The target is the DUF3144 domain-containing protein from Sessilibacter corallicola.

Target sequence: MSETDNHEDKIWNLIDQFVDMANSSCEDGLSPGDVHQALMYASARWGAFIVAANSETRDEFREDIKDSQKFFLDQFREYLKDNFNEYDENFKIYRREED

Starting nanobody, numbered sequentially along the chain: QVQLQESGGGLVQSGGSLRLSCAASRNLLIFFYMGWYRQAPGNQRELVASISFTNRTKYVDSVKGRFTISRDIAENTVYLQMNSLNPEDTAVYYCKGETGLLEPSYSYWGKGTQVTVSS

Structure prediction before any mutation:
């Protein structure tokens, strides 16, 4: 029953941990851009790994490359949309309205 | 929370067709696999058809050539087109989504829709 809700909570907790690590890395002297690049590359490496590990043969892996890349790019596009919408909505809170 | 909701079931005569829909409350791009399963009274739930994130499909032999699984990412919906139905296809049909490509994987299930095929 609650197994589904618990699983989603675990994923969100992990996302929070990654963002916490990103913040700590900026405090250690990396630019936010450097950290973003590292996160993107790590995600791409992990994505390639799981597709390769799921493939039974090299030919199967090669046949799946383009569709796998499209899937991950589309997925990331949706994540960007969600987060830019959230920052857009909350942007008004950070800015003083009406002087 | 991810939720899956099936629709399109019903009573149909042998030789007829039905199209099942499975609407997801989240974008389908969270699923590496989606599929349809069915369970007749007294039997275990069995795979009917699945579709992977790279659009590879699988079908149980008894439905090959008669059933087609597809998905529409823009509509967040997975379909099962069922043609040439026969009474042995009578069952509750369940939609499943899997978020893992490798084991261990996590699965979400719909509540099911009844399909009844009369002779």

Every structure and effect described here is computed by comparing predicted complexes, not measured.

## Trial 1: Thr99Ser

With Thr99Ser in CDR3, the binder likely ranks below the incumbent, which is the starting design. Thr99 only grazes the target's His7, yet without its methyl group the binder cannot be placed reliably. So faint a contact hardly explains the loss; perhaps the branched side chain helps shape the loop.

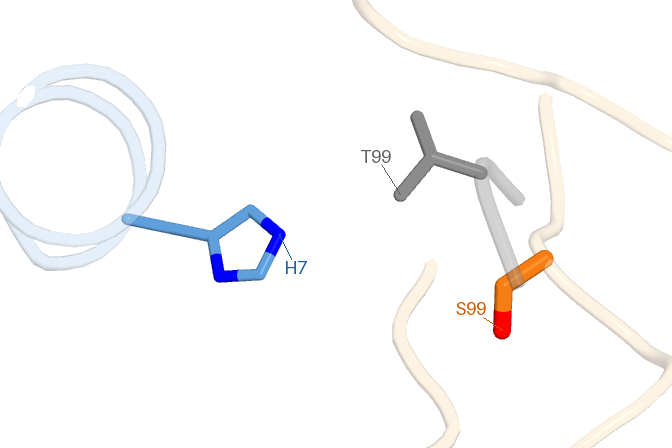
Thr99Ser beside the target's His7, with the old side chain gray, the new one orange and target residues blue. Throughout, dashed lines are the polar contacts of just the one model drawn; some don't hold up in repeat predictions, and the text doesn't count them.

## Trial 2: Arg56Lys

The Arg56Lys variant is predicted to bind worse. In CDR2, Arg56 forms salt bridges with the target's Glu63 and Asp64, whereas the lysine variant has no dependable binding geometry. The charge is the same, so arginine's reach and broad guanidinium group probably matter for spanning neighbouring carboxylates.

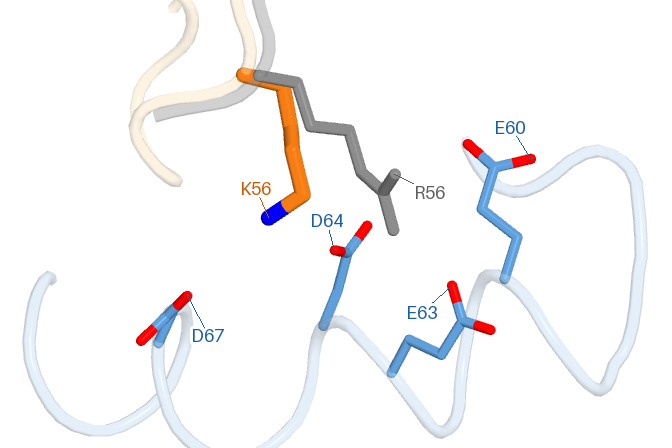
Arg56Lys, laid onto the incumbent's pose, near the target's Glu60, Glu63, Asp64 and Asp67.

## Trial 3: Tyr33Asn and Phe53Leu

Modelled with the target, the variant carrying Tyr33Asn and Phe53Leu seems a weaker binder. Tyr33 in CDR1 hydrogen-bonds to the target's Asn54, and Phe53 in CDR2 rests against its Ser68 and Phe71. With both rings replaced by smaller groups, the placement becomes uncertain. Lost reach or lost packing could be responsible.

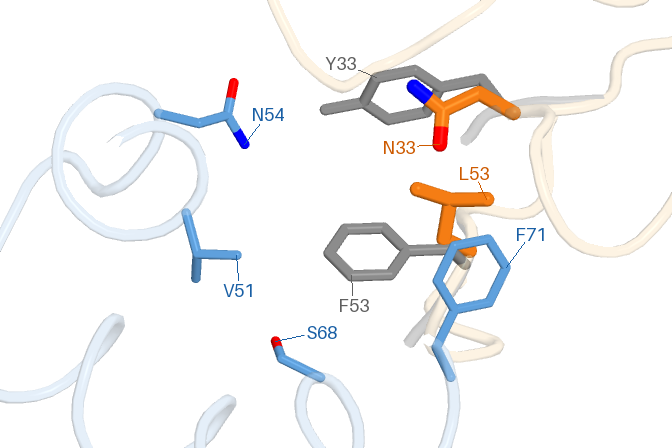
Phe53Leu and Tyr33Asn, overlaid on the incumbent's pose, with the target's Val51, Asn54, Ser68 and Phe71.

## Trial 4: Tyr33Arg and Tyr106Trp

Per the model, Tyr33Arg with Tyr106Trp probably impairs recognition. Tyr106 in CDR3 lies against the target's Thr4 and His7 and hydrogen-bonds to the Thr4 backbone. Tryptophan is bulkier and lacks the hydroxyl, while arginine puts a charge where Tyr33 meets the target's Asn54. No convincing complex emerges, and either change could be the cause. The starting design remains the incumbent.

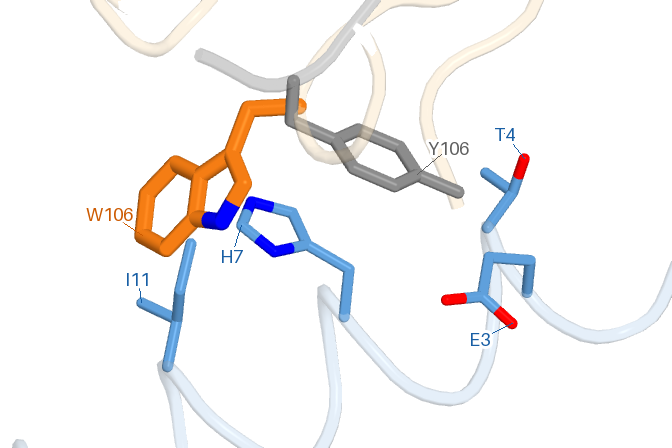
Tyr106Trp, superimposed on the incumbent's pose, near the target's Glu3, Thr4, His7 and Ile11.

## Trial 5: Phe53Tyr and Tyr108Leu

With Phe53Tyr and Tyr108Leu, the binder is expected to grip the target better. Tyr53 keeps the ring against the target's Ser68 and Phe71 and adds a hydrogen bond to Ser68. In CDR3, Leu108 still touches the target's Thr4 but gives up tyrosine's hydrogen bond to Glu8.

CDR1 also rearranges. Its Arg26 forms a salt bridge with the target's Glu8, Leu28 settles against Glu8 and Trp12, and Leu29 leaves Phe71, Asp74 and Gln75. This shift may matter as much as the new hydroxyl. Both substitutions enter the incumbent, with neither credited alone.

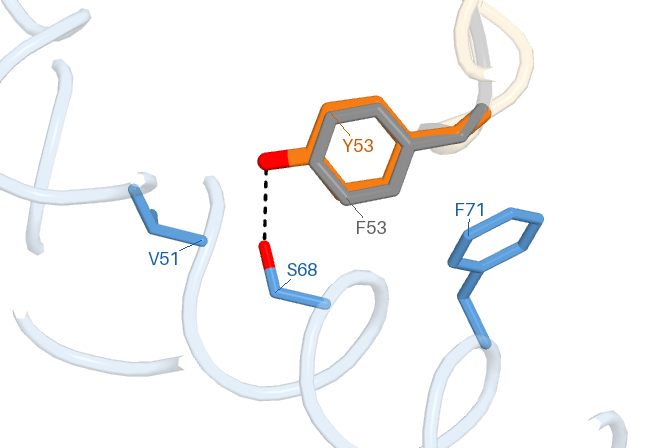
Phe53Tyr with the target's Val51, Ser68 and Phe71.

## Trial 6: Leu29Tyr

Predicted affinity improves after Leu29Tyr. In the rearranged CDR1, Leu29 merely brushes the target's His7 and Ile11. Tyrosine lies against His7 and Glu8 and hydrogen-bonds to His7 and the Glu8 backbone. A longer ring with a polar tip apparently fills underused space, outweighing the lost contact between the binder's Tyr106 and the target's Glu3. Tyr29 is carried forward.

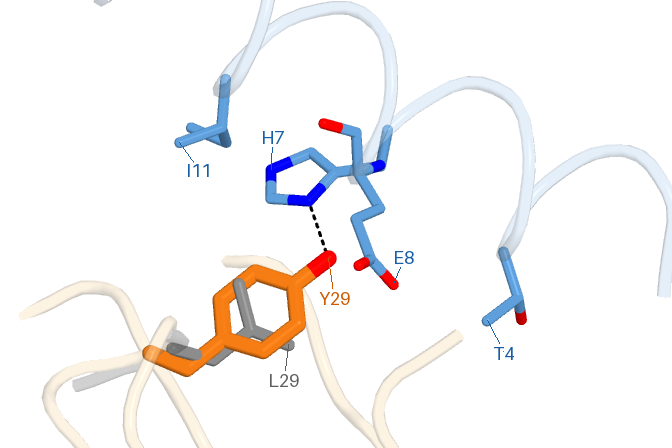
Leu29Tyr among the target's Thr4, His7, Glu8 and Ile11.

## Trial 7: Leu28Arg and Phe32Leu

With Leu28Arg and Phe32Leu, the binder likely ranks far below the incumbent. In CDR1, Leu28 nestles against the target's Glu8, Ile11 and Trp12, while Phe32 meets Ile50, Phe71 and Phe72. The variant has no trustworthy placement. Putting a charge on a largely hydrophobic patch and removing a ring from an aromatic cluster are both plausible costs.

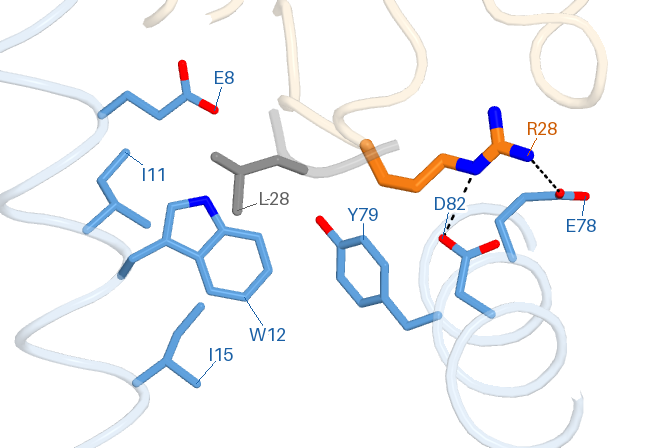
Leu28Arg with the target's Glu8, Ile11, Trp12, Ile15, Glu78, Tyr79 and Asp82.

## Trial 8: Tyr53Phe and Tyr106Glu

The variant with Tyr53Phe and Tyr106Glu is predicted to bind far worse. Position 53 loses the hydroxyl that bonds to the target's Ser68. Position 106 trades the ring lying against the target's Thr4 and His7 for a negative charge near an acidic stretch. Repulsion may contribute, but the complex is too uncertain to show it, and neither change is isolated.

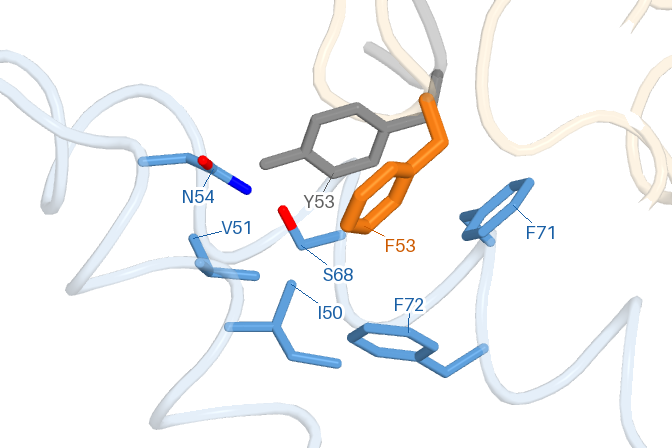
Tyr53Phe with the target's Ile50, Val51, Asn54, Ser68, Phe71 and Phe72.

## Trial 9: Leu28Phe and Phe32Tyr

In the modelled complex, Leu28Phe with Phe32Tyr seems to make a stronger binder. Phe28 keeps leucine's contacts with the target's Glu8, Ile11 and Trp12 and its backbone hydrogen bond to Tyr79, perhaps covering the patch more fully. Tyr32 stays against the target's Phe71 and Phe72 but leaves Ile50. Nearby, the binder's Asn27 gains a hydrogen bond to the target's Gln75. Both substitutions join the incumbent.

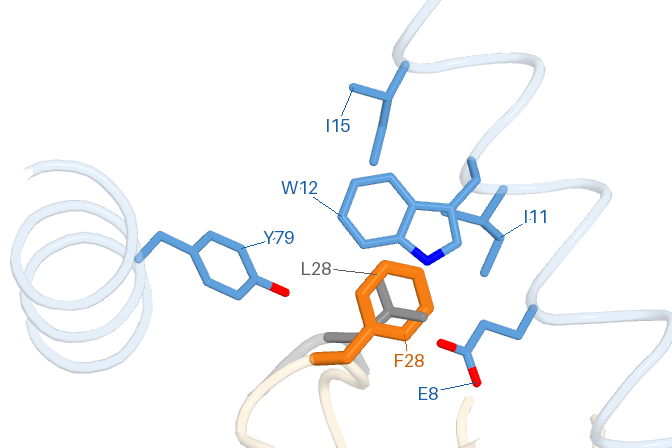
Leu28Phe with the target's Glu8, Ile11, Trp12, Ile15 and Tyr79.

## Trial 10: Arg26Lys and Glu103Asp

According to the model, Arg26Lys with Glu103Asp probably enhances recognition. Lys26 preserves the salt bridge to the target's Glu8, and CDR3 position 103 has no lasting target contact with either acid. The binder's Asn27 loses its bond to the target's Gln75. These contacts do not explain the gain. The pair is carried forward.

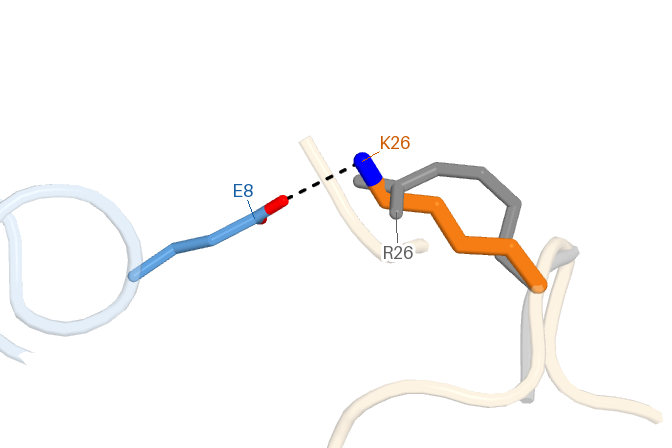
Arg26Lys beside the target's Glu8.

## Trial 11: Tyr29Trp

With Tyr29Trp, the binder is expected to grip far less well. Tryptophan still lies against the target's His7, Glu8 and Ile11, but tyrosine's hydrogen bond to the Glu8 backbone disappears. The binder's Val2 also loses its backbone bond to Glu8, and Asn27 leaves the target's Tyr79. A regained bond from the binder's Tyr53 to the target's Ser68 does not compensate. The site appears to need tyrosine's shape and hydroxyl more than sheer bulk.

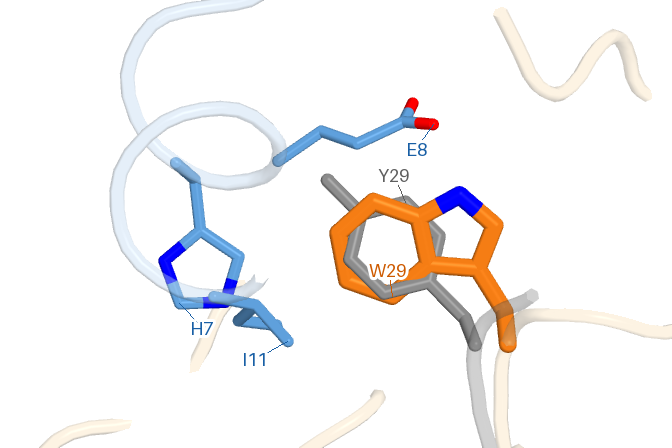
Tyr29Trp with the target's His7, Glu8 and Ile11.

## Trial 12: Phe28Leu

Computed affinity falls after Phe28Leu. Leucine touches the same target residues, Glu8, Ile11 and Trp12, and keeps the backbone bond to Tyr79. This lone reversal shows that the model prefers phenylalanine here, probably because a broad ring fits the same neighbours more closely.

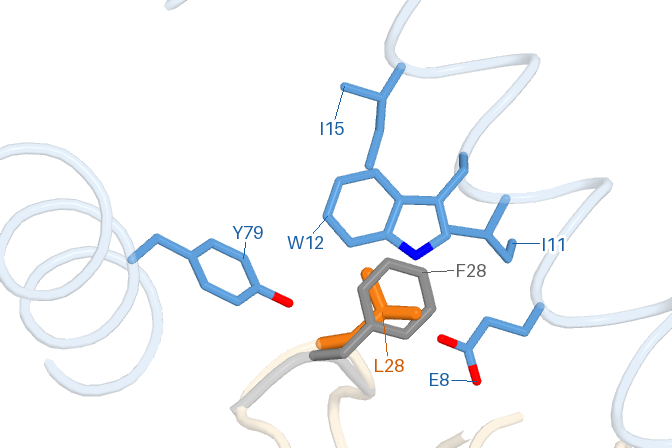
Phe28Leu with the target's Glu8, Ile11, Trp12, Ile15 and Tyr79.

## Trial 13: Tyr29Val

With Tyr29Val, the binder likely ranks below the incumbent. Valine only skims the target's Glu8, giving up tyrosine's packing and hydrogen bond. The binder's Phe28 gains contact with the target's Ile15 and Tyr79, while Asn27 loses Tyr79. Like leucine earlier, valine seems too short and has no polar tip.

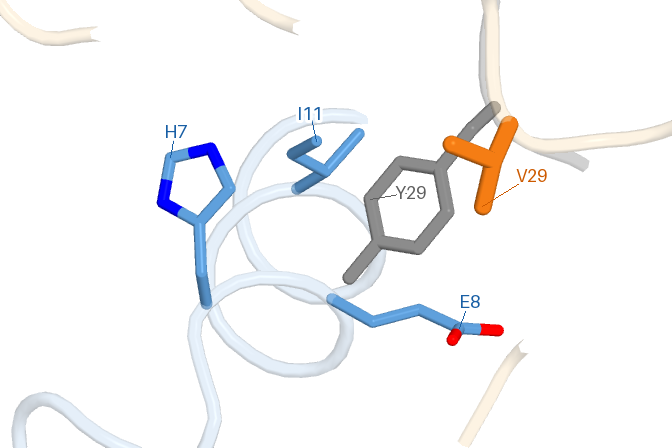
Tyr29Val with the target's His7, Glu8 and Ile11.

## Trial 14: Ile30Leu and Leu101Arg

The variant with Ile30Leu and Leu101Arg is predicted to bind worse. In CDR1, Leu30 keeps isoleucine's contacts with the target's Phe71, Gln75 and Tyr79 and adds Phe72. In CDR3, Arg101 retains the target's Ile50 but loses Asn54, and neighbouring Leu102 comes off Ile50.

The binder's Tyr106 gains a hydrogen bond to the target's Thr4, while Asn27 loses one to Asp82. A charge beside hydrophobic Ile50 may be unfavorable, though the substitutions are not tested separately.

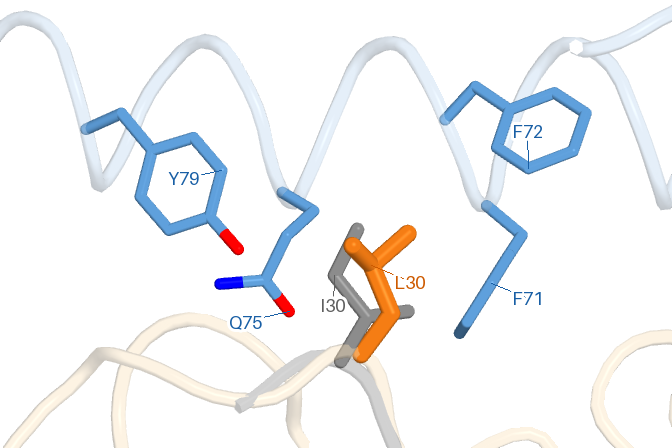
Ile30Leu with the target's Phe71, Phe72, Gln75 and Tyr79.

## Trial 15: Asn27Met and Tyr106His

Modelled with the target, the variant carrying Asn27Met and Tyr106His seems a much weaker binder. Asn27 rests against the target's Tyr79 and hydrogen-bonds to Asp82, a bond methionine's side chain cannot reproduce. Histidine offers a smaller, more polar ring where Tyr106 meets the target's His7. The binding geometry becomes unreliable, and either change could account for that.

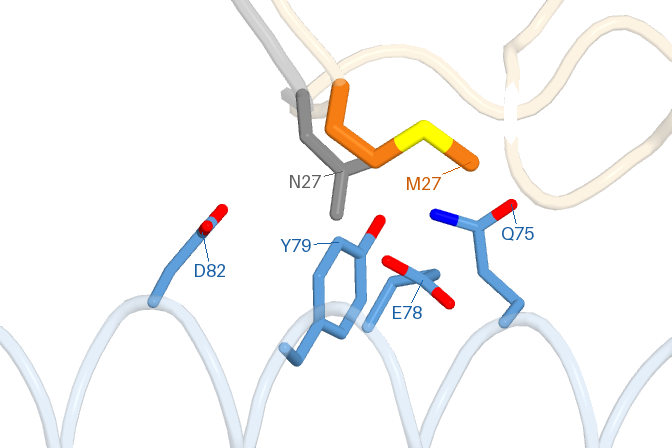
Asn27Met with the target's Gln75, Glu78, Tyr79 and Asp82.

## Trial 16: Phe28Leu and Tyr32Phe

Per the model, Phe28Leu with Tyr32Phe probably impairs recognition severely. Leu28 keeps the target's Trp12 and the backbone bond to Tyr79 but loses Glu8 and Ile11. Phe32 adds the target's Ile50 to Phe71 and Phe72, and the binder's Tyr53 bonds to Ser68 again. However, the binder's Asn27 leaves the target's Tyr79, and framework Ile73 leaves Asp74 and Gln75.

Phe28Leu alone costs less, suggesting that Tyr32 contributes, at least alongside leucine, perhaps by holding the loop in position.

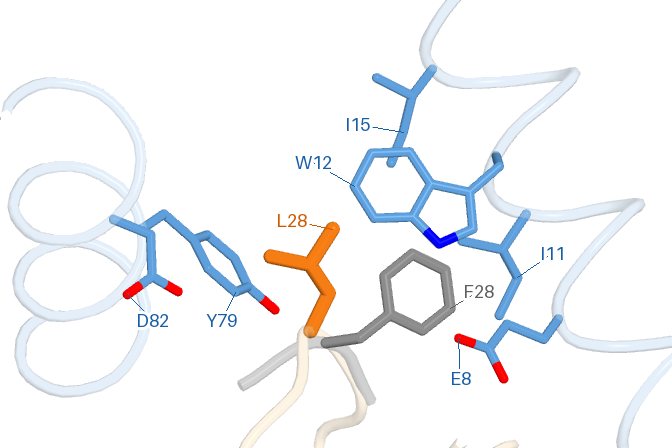
Phe28Leu with the target's Glu8, Ile11, Trp12, Ile15, Tyr79 and Asp82.

## What the predictions favor

The best design is the incumbent from trial 10, carrying Arg26Lys, Leu28Phe, Leu29Tyr, Phe32Tyr, Phe53Tyr, Glu103Asp and Tyr108Leu. It is predicted to bind far better than the start, with a confidently modelled interface.

Final sequence: QVQLQESGGGLVQSGGSLRLSCAASKNFYIFYYMGWYRQAPGNQRELVASISYTNRTKYVDSVKGRFTISRDIAENTVYLQMNSLNPEDTAVYYCKGETGLLDPSYSLWGKGTQVTVSS

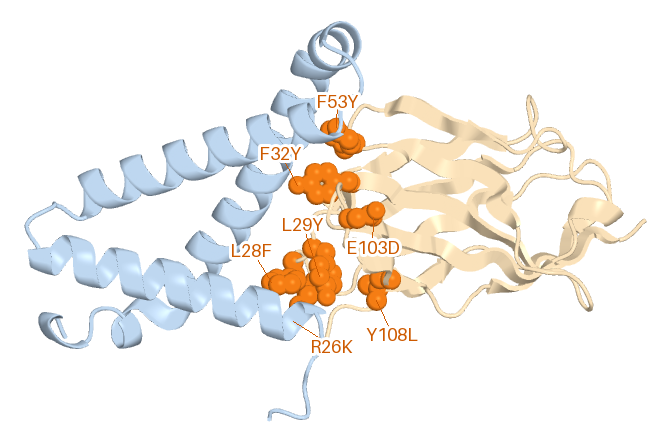
The final complex, with the target pale blue, the binder pale orange and side chains that differ from the start as orange spheres.

The predictions favor an aromatic CDR1 lying across the target's helices. The clearest preferences are phenylalanine at binder position 28, against the target's Ile11 and Trp12, and tyrosine at 29, packing on the His7 side and bonding to the Glu8 backbone. The binder's Ile30 and Tyr32 cover the target's Phe71 and its neighbours, helped by Tyr53, whose bond to Ser68 comes and goes.

Polar partners surround this core: a positive residue at binder position 26 for the target's Glu8, Asn27 for its Asp82, and specifically arginine at 56 for its Glu63 and Asp64. In CDR3, Leu101 and Leu102 cover the target's Ile50, and Tyr106 meets its His7.

The predictions argue against leucine at binder position 28, tryptophan or aliphatic residues at 29, lysine at 56 and serine at 99. Charges at 28 or 101 and replacements of Tyr33 or Tyr106 also warrant caution, although that evidence comes only from paired substitutions.